A binder for this site has to solve a mixed chemical problem. The target, a 3'-5' exonuclease domain-containing protein from Brassicaceae, presents hydrophobic side chains on helices and a proline-rich loop, with charged groups close beside them. The binder, a miniprotein of 68 residues, must cover the greasy surface without leaving those charges stranded away from water. Nothing here rests on a binding measurement: every structure and every outcome is a prediction.

The target sequence is: MFLEVDLGIARIKTTIAKYQKQVDEAIQALMSSSMNRNRLIGLDTIQWQTPSGKSKIALLQLSDGSQCLIVRIVYFYRLPQSLFNFLSFPGFTFVGFGIKDAMASLREEHGLVCKNVLEAGHSGSRSSMLYLVKNELRTMPIPPIHYMPATWCPEDDLTDDLVKLAVSNAHTAFRIRDKLIFYP

The starting binder is: MEIPDNEYLKNISDEELSAVLDLFMDELRKRFPGASEEKLEFEAAIVILYLTEEEFEEKLEEARRRAQ

This is the structural model for those sequences.
Amino acid sequence: MFLEVDLGIARIKTTIAKYQKQVDEAIQALMSSSMNRNRLIGLDTIQWQTPSGKSKIALLQLSDGSQCLIVRIVYFYRLPQSLFNFLSFPGFTFVGFGIKDAMASLREEHGLVCKNVLEAGHSGSRSSMLYLVKNELRTMPIPPIHYMPATWCPEDDLTDDLVKLAVSNAHTAFRIRDKLIFYP
Amino acid sequence: MEIPDNEYLKNISDEELSAVLDLFMDELRKRFPGASEEKLEFEAAIVILYLTEEEFEEKLEEARRRAQ
């Protein structure tokens, strides 16, 4: 499925993927984008809690400045090879909030690994985090939330609000690091 | 999903903000025991951004009660 998500500061061409072809085409678009001169991709996940209390990935988001791929994990018995190839491609750096934990879950659950990752959040110490809350994160249009309520079912249709959140999570990670590289 | 006015956070002391952060980290740790402390701290910080001033003060009171 393809739609435009309006984040206010940007309109993001979004693919919500349930099938291999949708993933393949969206990845090709991300790889060929001339607007991504820094070769950064925002990466995020949204997790849900199974009835047994385990946390699992429901959505994987990949975004640049103008487009986003949302992979609905539950619809894939095996994730498309293009996704494995893209994440492991050394020509791109994948940026996310809590990216280390997201990659640990992706590796454990699906065998996905990223070659190059970068943390978007700058959370090295408590005082760093307090500074970020007051000065950087507070001004985000949609602060990133990564965990769904216990009652949420990953097979249900995604609400417009959830799609907007998912896109914003990945896009904001991209924008923060694209800004820092561009305006050090 | 609408973000409340969080301008009040500028005026919250570091000690107060840290106390509420710890409160939410404790709650999140129970739900997501495999998450790293860094991830829990970030997620707790994000929850705080969605609180109204009234909700923040309520949580601060709760955090102070637990410390007694």

At the outset, the binder's first helix lies near target Arg138, its second runs along target Arg126, Leu130 and Lys134, and its third meets Phe97, Met129 and the target loop around Pro144. Each candidate applies one or more swaps to the working design, the best binder so far, and is compared with it.

With Asn6Asp and Glu41Asp, the modelled interface is plausibly far less stable. Binder Asn6 ordinarily hydrogen-bonds to the backbone of target Arg138, while binder Glu41 forms a salt bridge with target Arg126. Aspartate lacks asparagine's side-chain donor and has a shorter reach than glutamate, but no reliable binding arrangement emerges, so neither swap can be singled out.

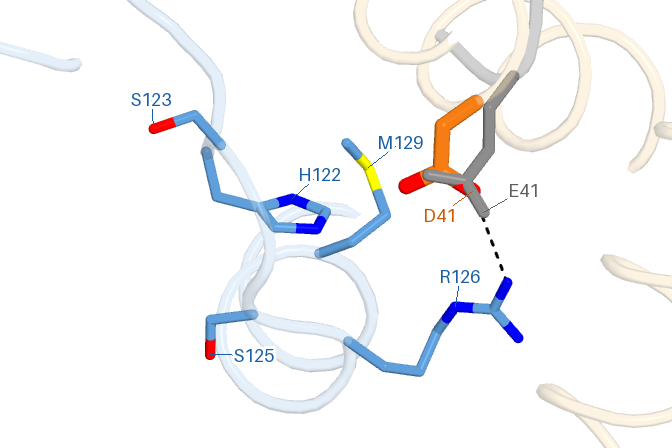
Glu41Asp beside target Arg126 and Met129, with the old side chain in gray, the new one in orange and target residues in blue. Dashes in these pictures mark polar contacts in a single prediction; only those that persist from model to model count as bonds in the text.

Phe32Leu with Phe42Arg is predicted to fall far below the working design. Leu32 fails to keep the phenylalanine's contacts with target Ser55 and Tyr147. Arg42 hydrogen-bonds to target Ser168, Asn169 and Thr172 but gives up the ring's packing against Met129, Leu137 and Pro144, and the binder shifts. The new hydrogen bonds seem a poor trade for buried hydrophobic surface.

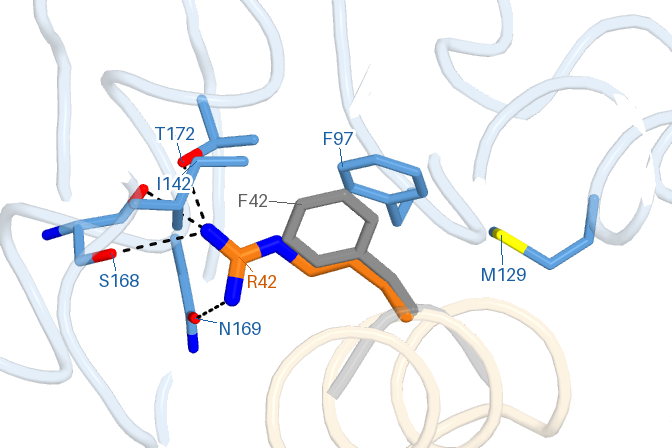
Phe42Arg near target Phe97, Met129, Ser168, Asn169 and Thr172, with the old binder laid onto the new pose.

The computed effect of Ile12Val and Lys39Arg on binding is positive, and both enter the working design. Val12 keeps the backbone hydrogen bond to target Lys134. Arg39 still bonds to the backbone of target Phe97, but exchanges contacts with Asp101, His146 and Tyr147 for a salt bridge with target Asp44. That charge pairing may help, though the swaps are not tested separately.

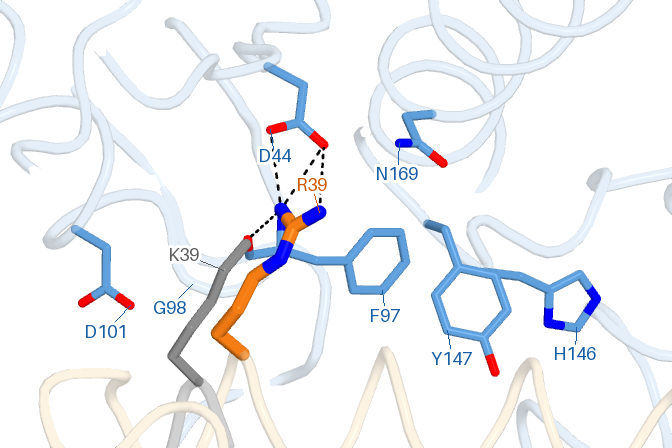
Lys39Arg among target Asp44, Phe97, Asp101, His146 and Tyr147.

For binding, Leu17Asn is predicted to be very harmful. The binder's leucine rests against target Leu130, Val133 and Lys134, whereas asparagine holds only Leu130. An amide is costly to strip of water, and this largely nonpolar patch probably offers it little in return.

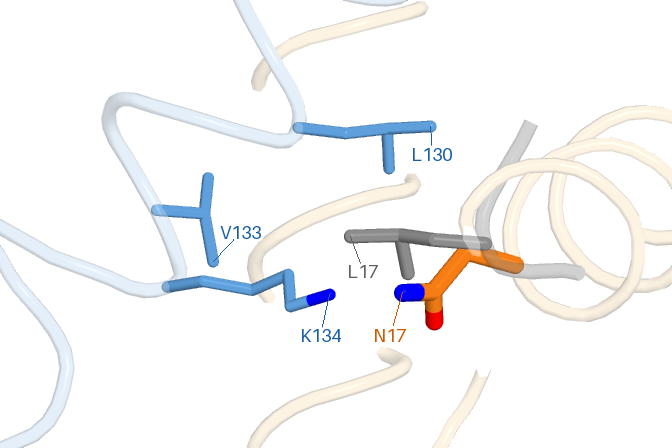
Leu17Asn against target Leu130, Val133 and Lys134.

Glu43Gln yields what is expected to be a tighter binder, and it is carried forward. Both side chains lie against target Ile145, so the direct contact does not explain the gain. A neutral amide may be easier to accommodate there than a charge, and neighbouring binder Phe42 now packs against target Met129 and Leu137.

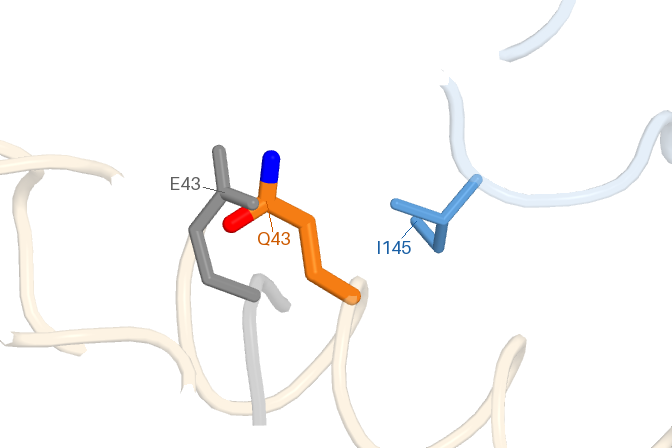
Glu43Gln next to target Ile145.

After Ile3Met, Lys10Leu, Arg39Lys and Glu41Gly, the predicted interface is plausibly more stable, and all four join the working design. Met3 settles on target Ile142, which the isoleucine only grazed. Leu10 keeps contact with target Arg138 while removing a positive charge from beside it. The restored Lys39 retains the salt bridge to target Asp44, so that pairing does not require arginine.

Gly41 surrenders the salt bridge to target Arg126 and most of its contact with Met129, against which binder Leu21 and Met25 now pack. The bridge is therefore dispensable in this setting, and its loss would be a doubtful explanation for the earlier Asp41 result. Credit for the gain belongs to the group.

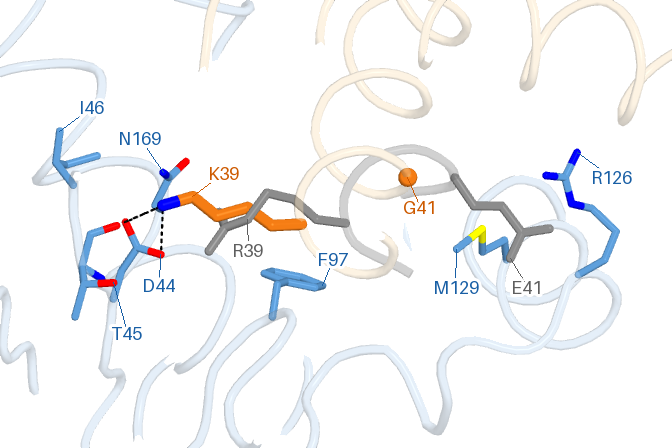
Arg39Lys and Glu41Gly with target Asp44, Thr45, Phe97, Arg126 and Met129.

The calculation places Asn6Ser, Leu10Glu, Ser13Asn and Phe32Ala far below the working design. Ser6 keeps a hydrogen bond to target Arg138 but loses the one to its backbone, Glu10 adds a salt bridge to that arginine, and position 13 has little contact either way. Ala32 abandons the ring's packing against target Ile145, Tyr147 and Leu165. That lost surface is a likely cost, though the candidate does not isolate it.

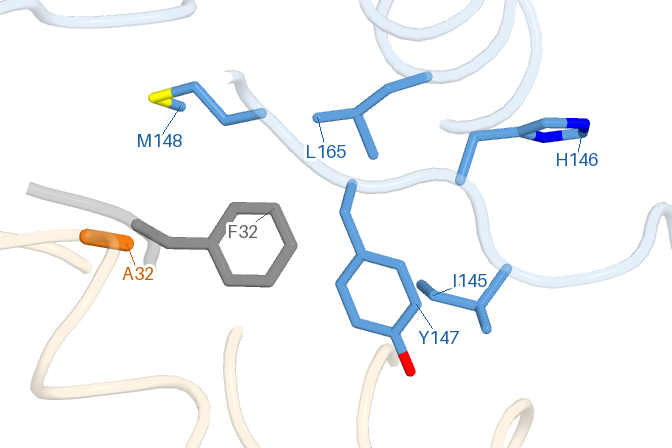
Phe32Ala near target Ile145, Tyr147 and Leu165.

The predicted effect of Leu9Tyr, Asp14Ser, Pro33Lys and Glu38Asp is strongly negative. In the working design, Leu9 leans on target Arg138, Asp14 pairs with target Lys134, Pro33 sits against target Trp48, Gln49 and Met148, and Glu38 lies along target Gly98, Glu119 and Gly124. The candidate finds no dependable placement, so the cause remains unresolved.

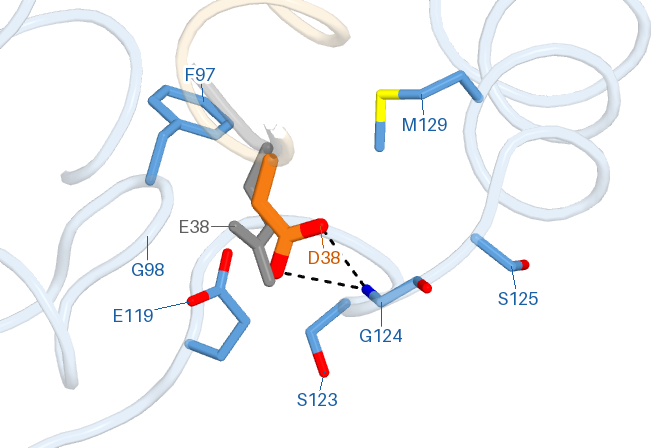
Glu38Asp near target Gly98, Glu119 and Gly124.

For modelled binding, Leu9Met is essentially inconsequential, and leucine stays. Methionine packs against target Arg138 as leucine does, which suggests that either aliphatic shape can serve there.

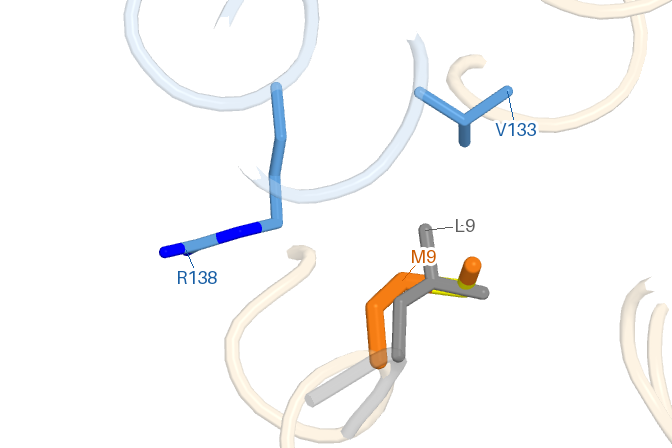
Leu9Met with target Val133 and Arg138.

Glu38Ala with Ala45Gln yields a much looser binder in the prediction. Ala38 removes a negative charge from beside target Asp101 and Glu119, but scarcely reaches the surface that glutamate covered. Binder Gln45 gains packing on target Met129, Val133 and Leu137 and a hydrogen bond to the Met129 backbone, while binder Met25 loses its hold on Met129. Lost packing at 38 or crowding at 45 could outweigh the apparent gains.

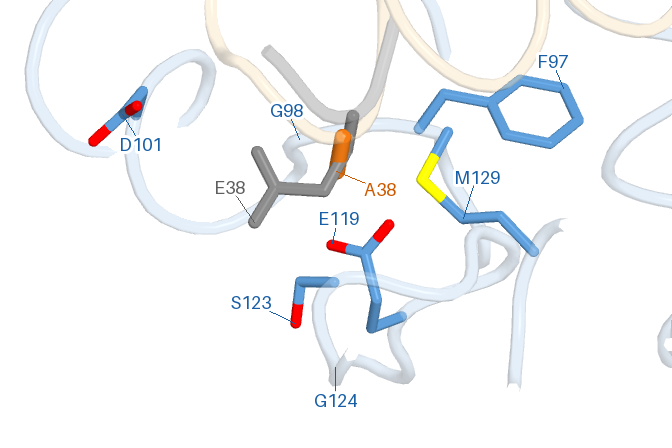
Glu38Ala near target Gly98, Asp101, Glu119 and Gly124.

With Met1Phe, Met3Asn, Glu38Ile and Leu49Glu, the computed interface is plausibly much less stable. Position 1 remains marginal, and Asn3 loses the packing on target Ile142. Ile38 touches target Gly98 and Glu119 but no longer Gly124. Binder Glu49 brings a charge against target Val133 and Leu137 without forming a salt bridge to adjacent Arg138, a possible penalty. Once again, removing the like charge at 38 does not rescue a candidate.

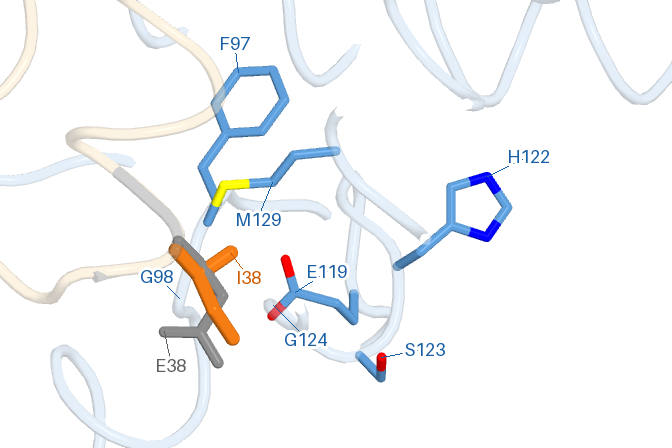
Glu38Ile near target Gly98, Glu119 and Gly124.

Leu9Lys, Leu10Gln, Leu17Lys and Asp22Ala together are predicted to rank far below the working design, and no credible bound arrangement is found. The swaps replace leucines that pack on target Arg138 and the Leu130 patch, and remove the acid paired with target Arg126. Adding lysines to a face that meets Lys134 and Arg138 may also cause repulsion.

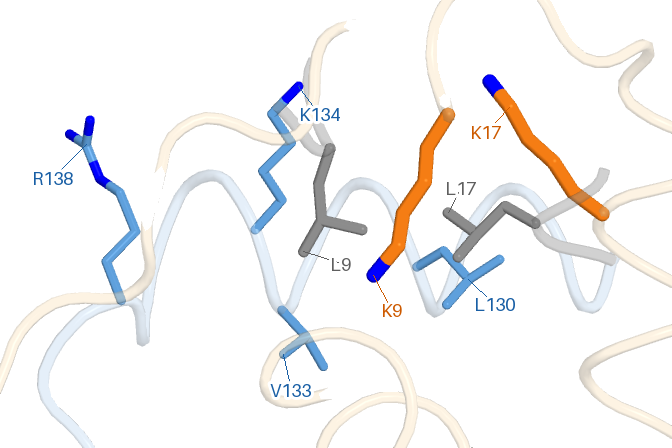
Leu17Lys and Leu9Lys with target Leu130, Val133, Lys134 and Arg138.

The expected effect of Phe32Tyr on binding is negative. Tyrosine keeps target Leu165 and reaches Met148, but leaves Ile145 and Tyr147, as does binder Leu28. The added hydroxyl seems to upset a close hydrophobic fit. Since the candidates carrying leucine or alanine here also fare poorly, the site probably prefers phenylalanine's particular size and shape.

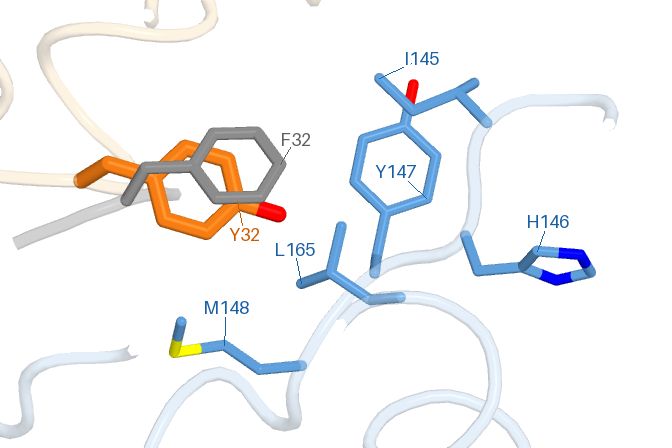
Phe32Tyr among target Ile145, Tyr147, Met148 and Leu165.

For binding, Glu37Lys with Tyr50Phe is predicted to make little difference, and neither is kept. Lys37 gains a hydrogen bond to the backbone of target Gly124. Phe50 loses the hydroxyl's bond to the backbone of target Ile142, but its ring stays on Pro143 and Pro144. The changes may offset each other, or both may be minor.

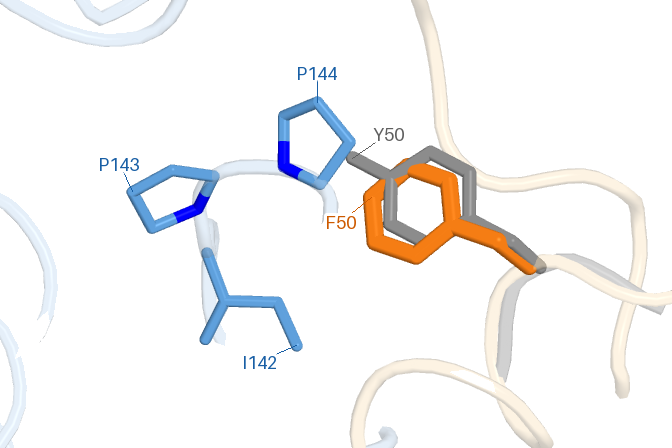
Tyr50Phe against target Ile142, Pro143 and Pro144.

Leu10Asp, Leu17Val, Asp22Tyr and Pro33His yield a binder predicted to be looser. Asp10 trades packing on target Arg138 for a salt bridge, and Val17 keeps leucine's contact partners. Tyr22 loses the salt bridge to target Arg126 and only brushes the surface, while His33 loses target Met148. These losses could explain the decline, but their shares are unknown.

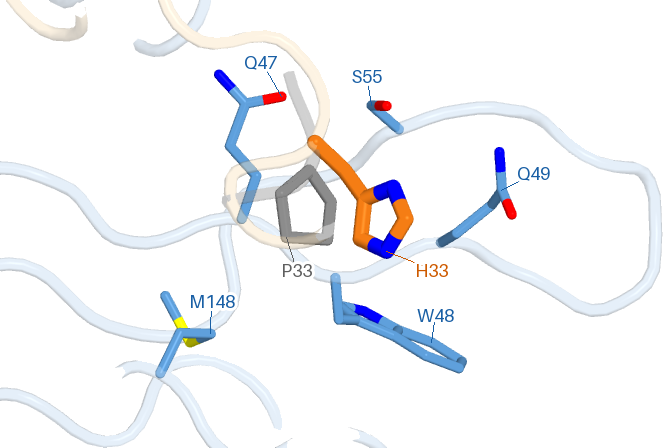
Pro33His beside target Trp48, Gln49 and Met148.

The best design overall differs from the start by Ile3Met, Lys10Leu, Ile12Val, Glu41Gly and Glu43Gln, with position 39 back at lysine. It is predicted to bind far better than the starting binder, through a confidently modelled interface in which binder Gln43 now hydrogen-bonds to target Asn169.

Its sequence is: MEMPDNEYLLNVSDEELSAVLDLFMDELRKRFPGASEEKLGFQAAIVILYLTEEEFEEKLEEARRRAQ

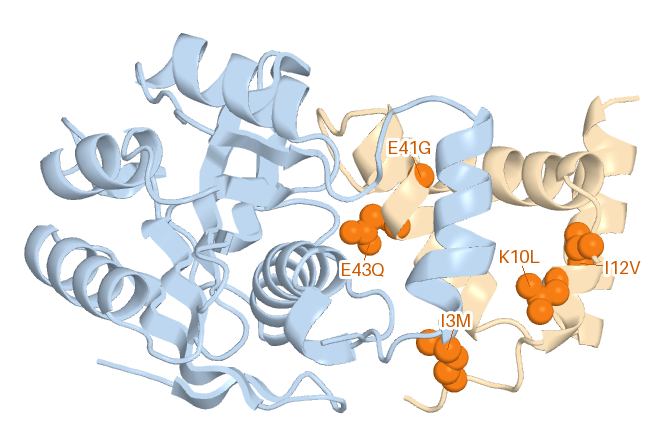
The final complex, with the target in pale blue, the binder in pale orange and side chains that differ from the start as orange spheres.

For this target, the predictions favor well-fitted hydrophobic contacts. Single swaps give the clearest support to binder Leu17, on target Leu130 and Val133, and to binder Phe32, on target Ile145, Tyr147 and Leu165. They also favor glutamine over glutamate at binder position 43 and accept leucine or methionine at 9. Grouped swaps, which are weaker evidence, point to Phe42 against target Phe97 and Leu137, leucines at 10 and 49 beside target Arg138, Pro33 against target Trp48, and an aromatic ring at 50 on the target's prolines.

Around these, the favored design pairs binder Asp14 with target Lys134, binder Asp22 with target Arg126, and a basic side chain at 39 with target Asp44. It keeps Asn6 bonded to target Arg138 and accommodates glycine at 41. It also keeps Glu38 despite the nearby acids, since every candidate replacing it fares much worse, although always alongside other swaps. The predictions argue against putting polar or charged groups on the hydrophobic patches, against altering the ring at 32, and against giving up established packing merely to add a hydrogen bond or a salt bridge.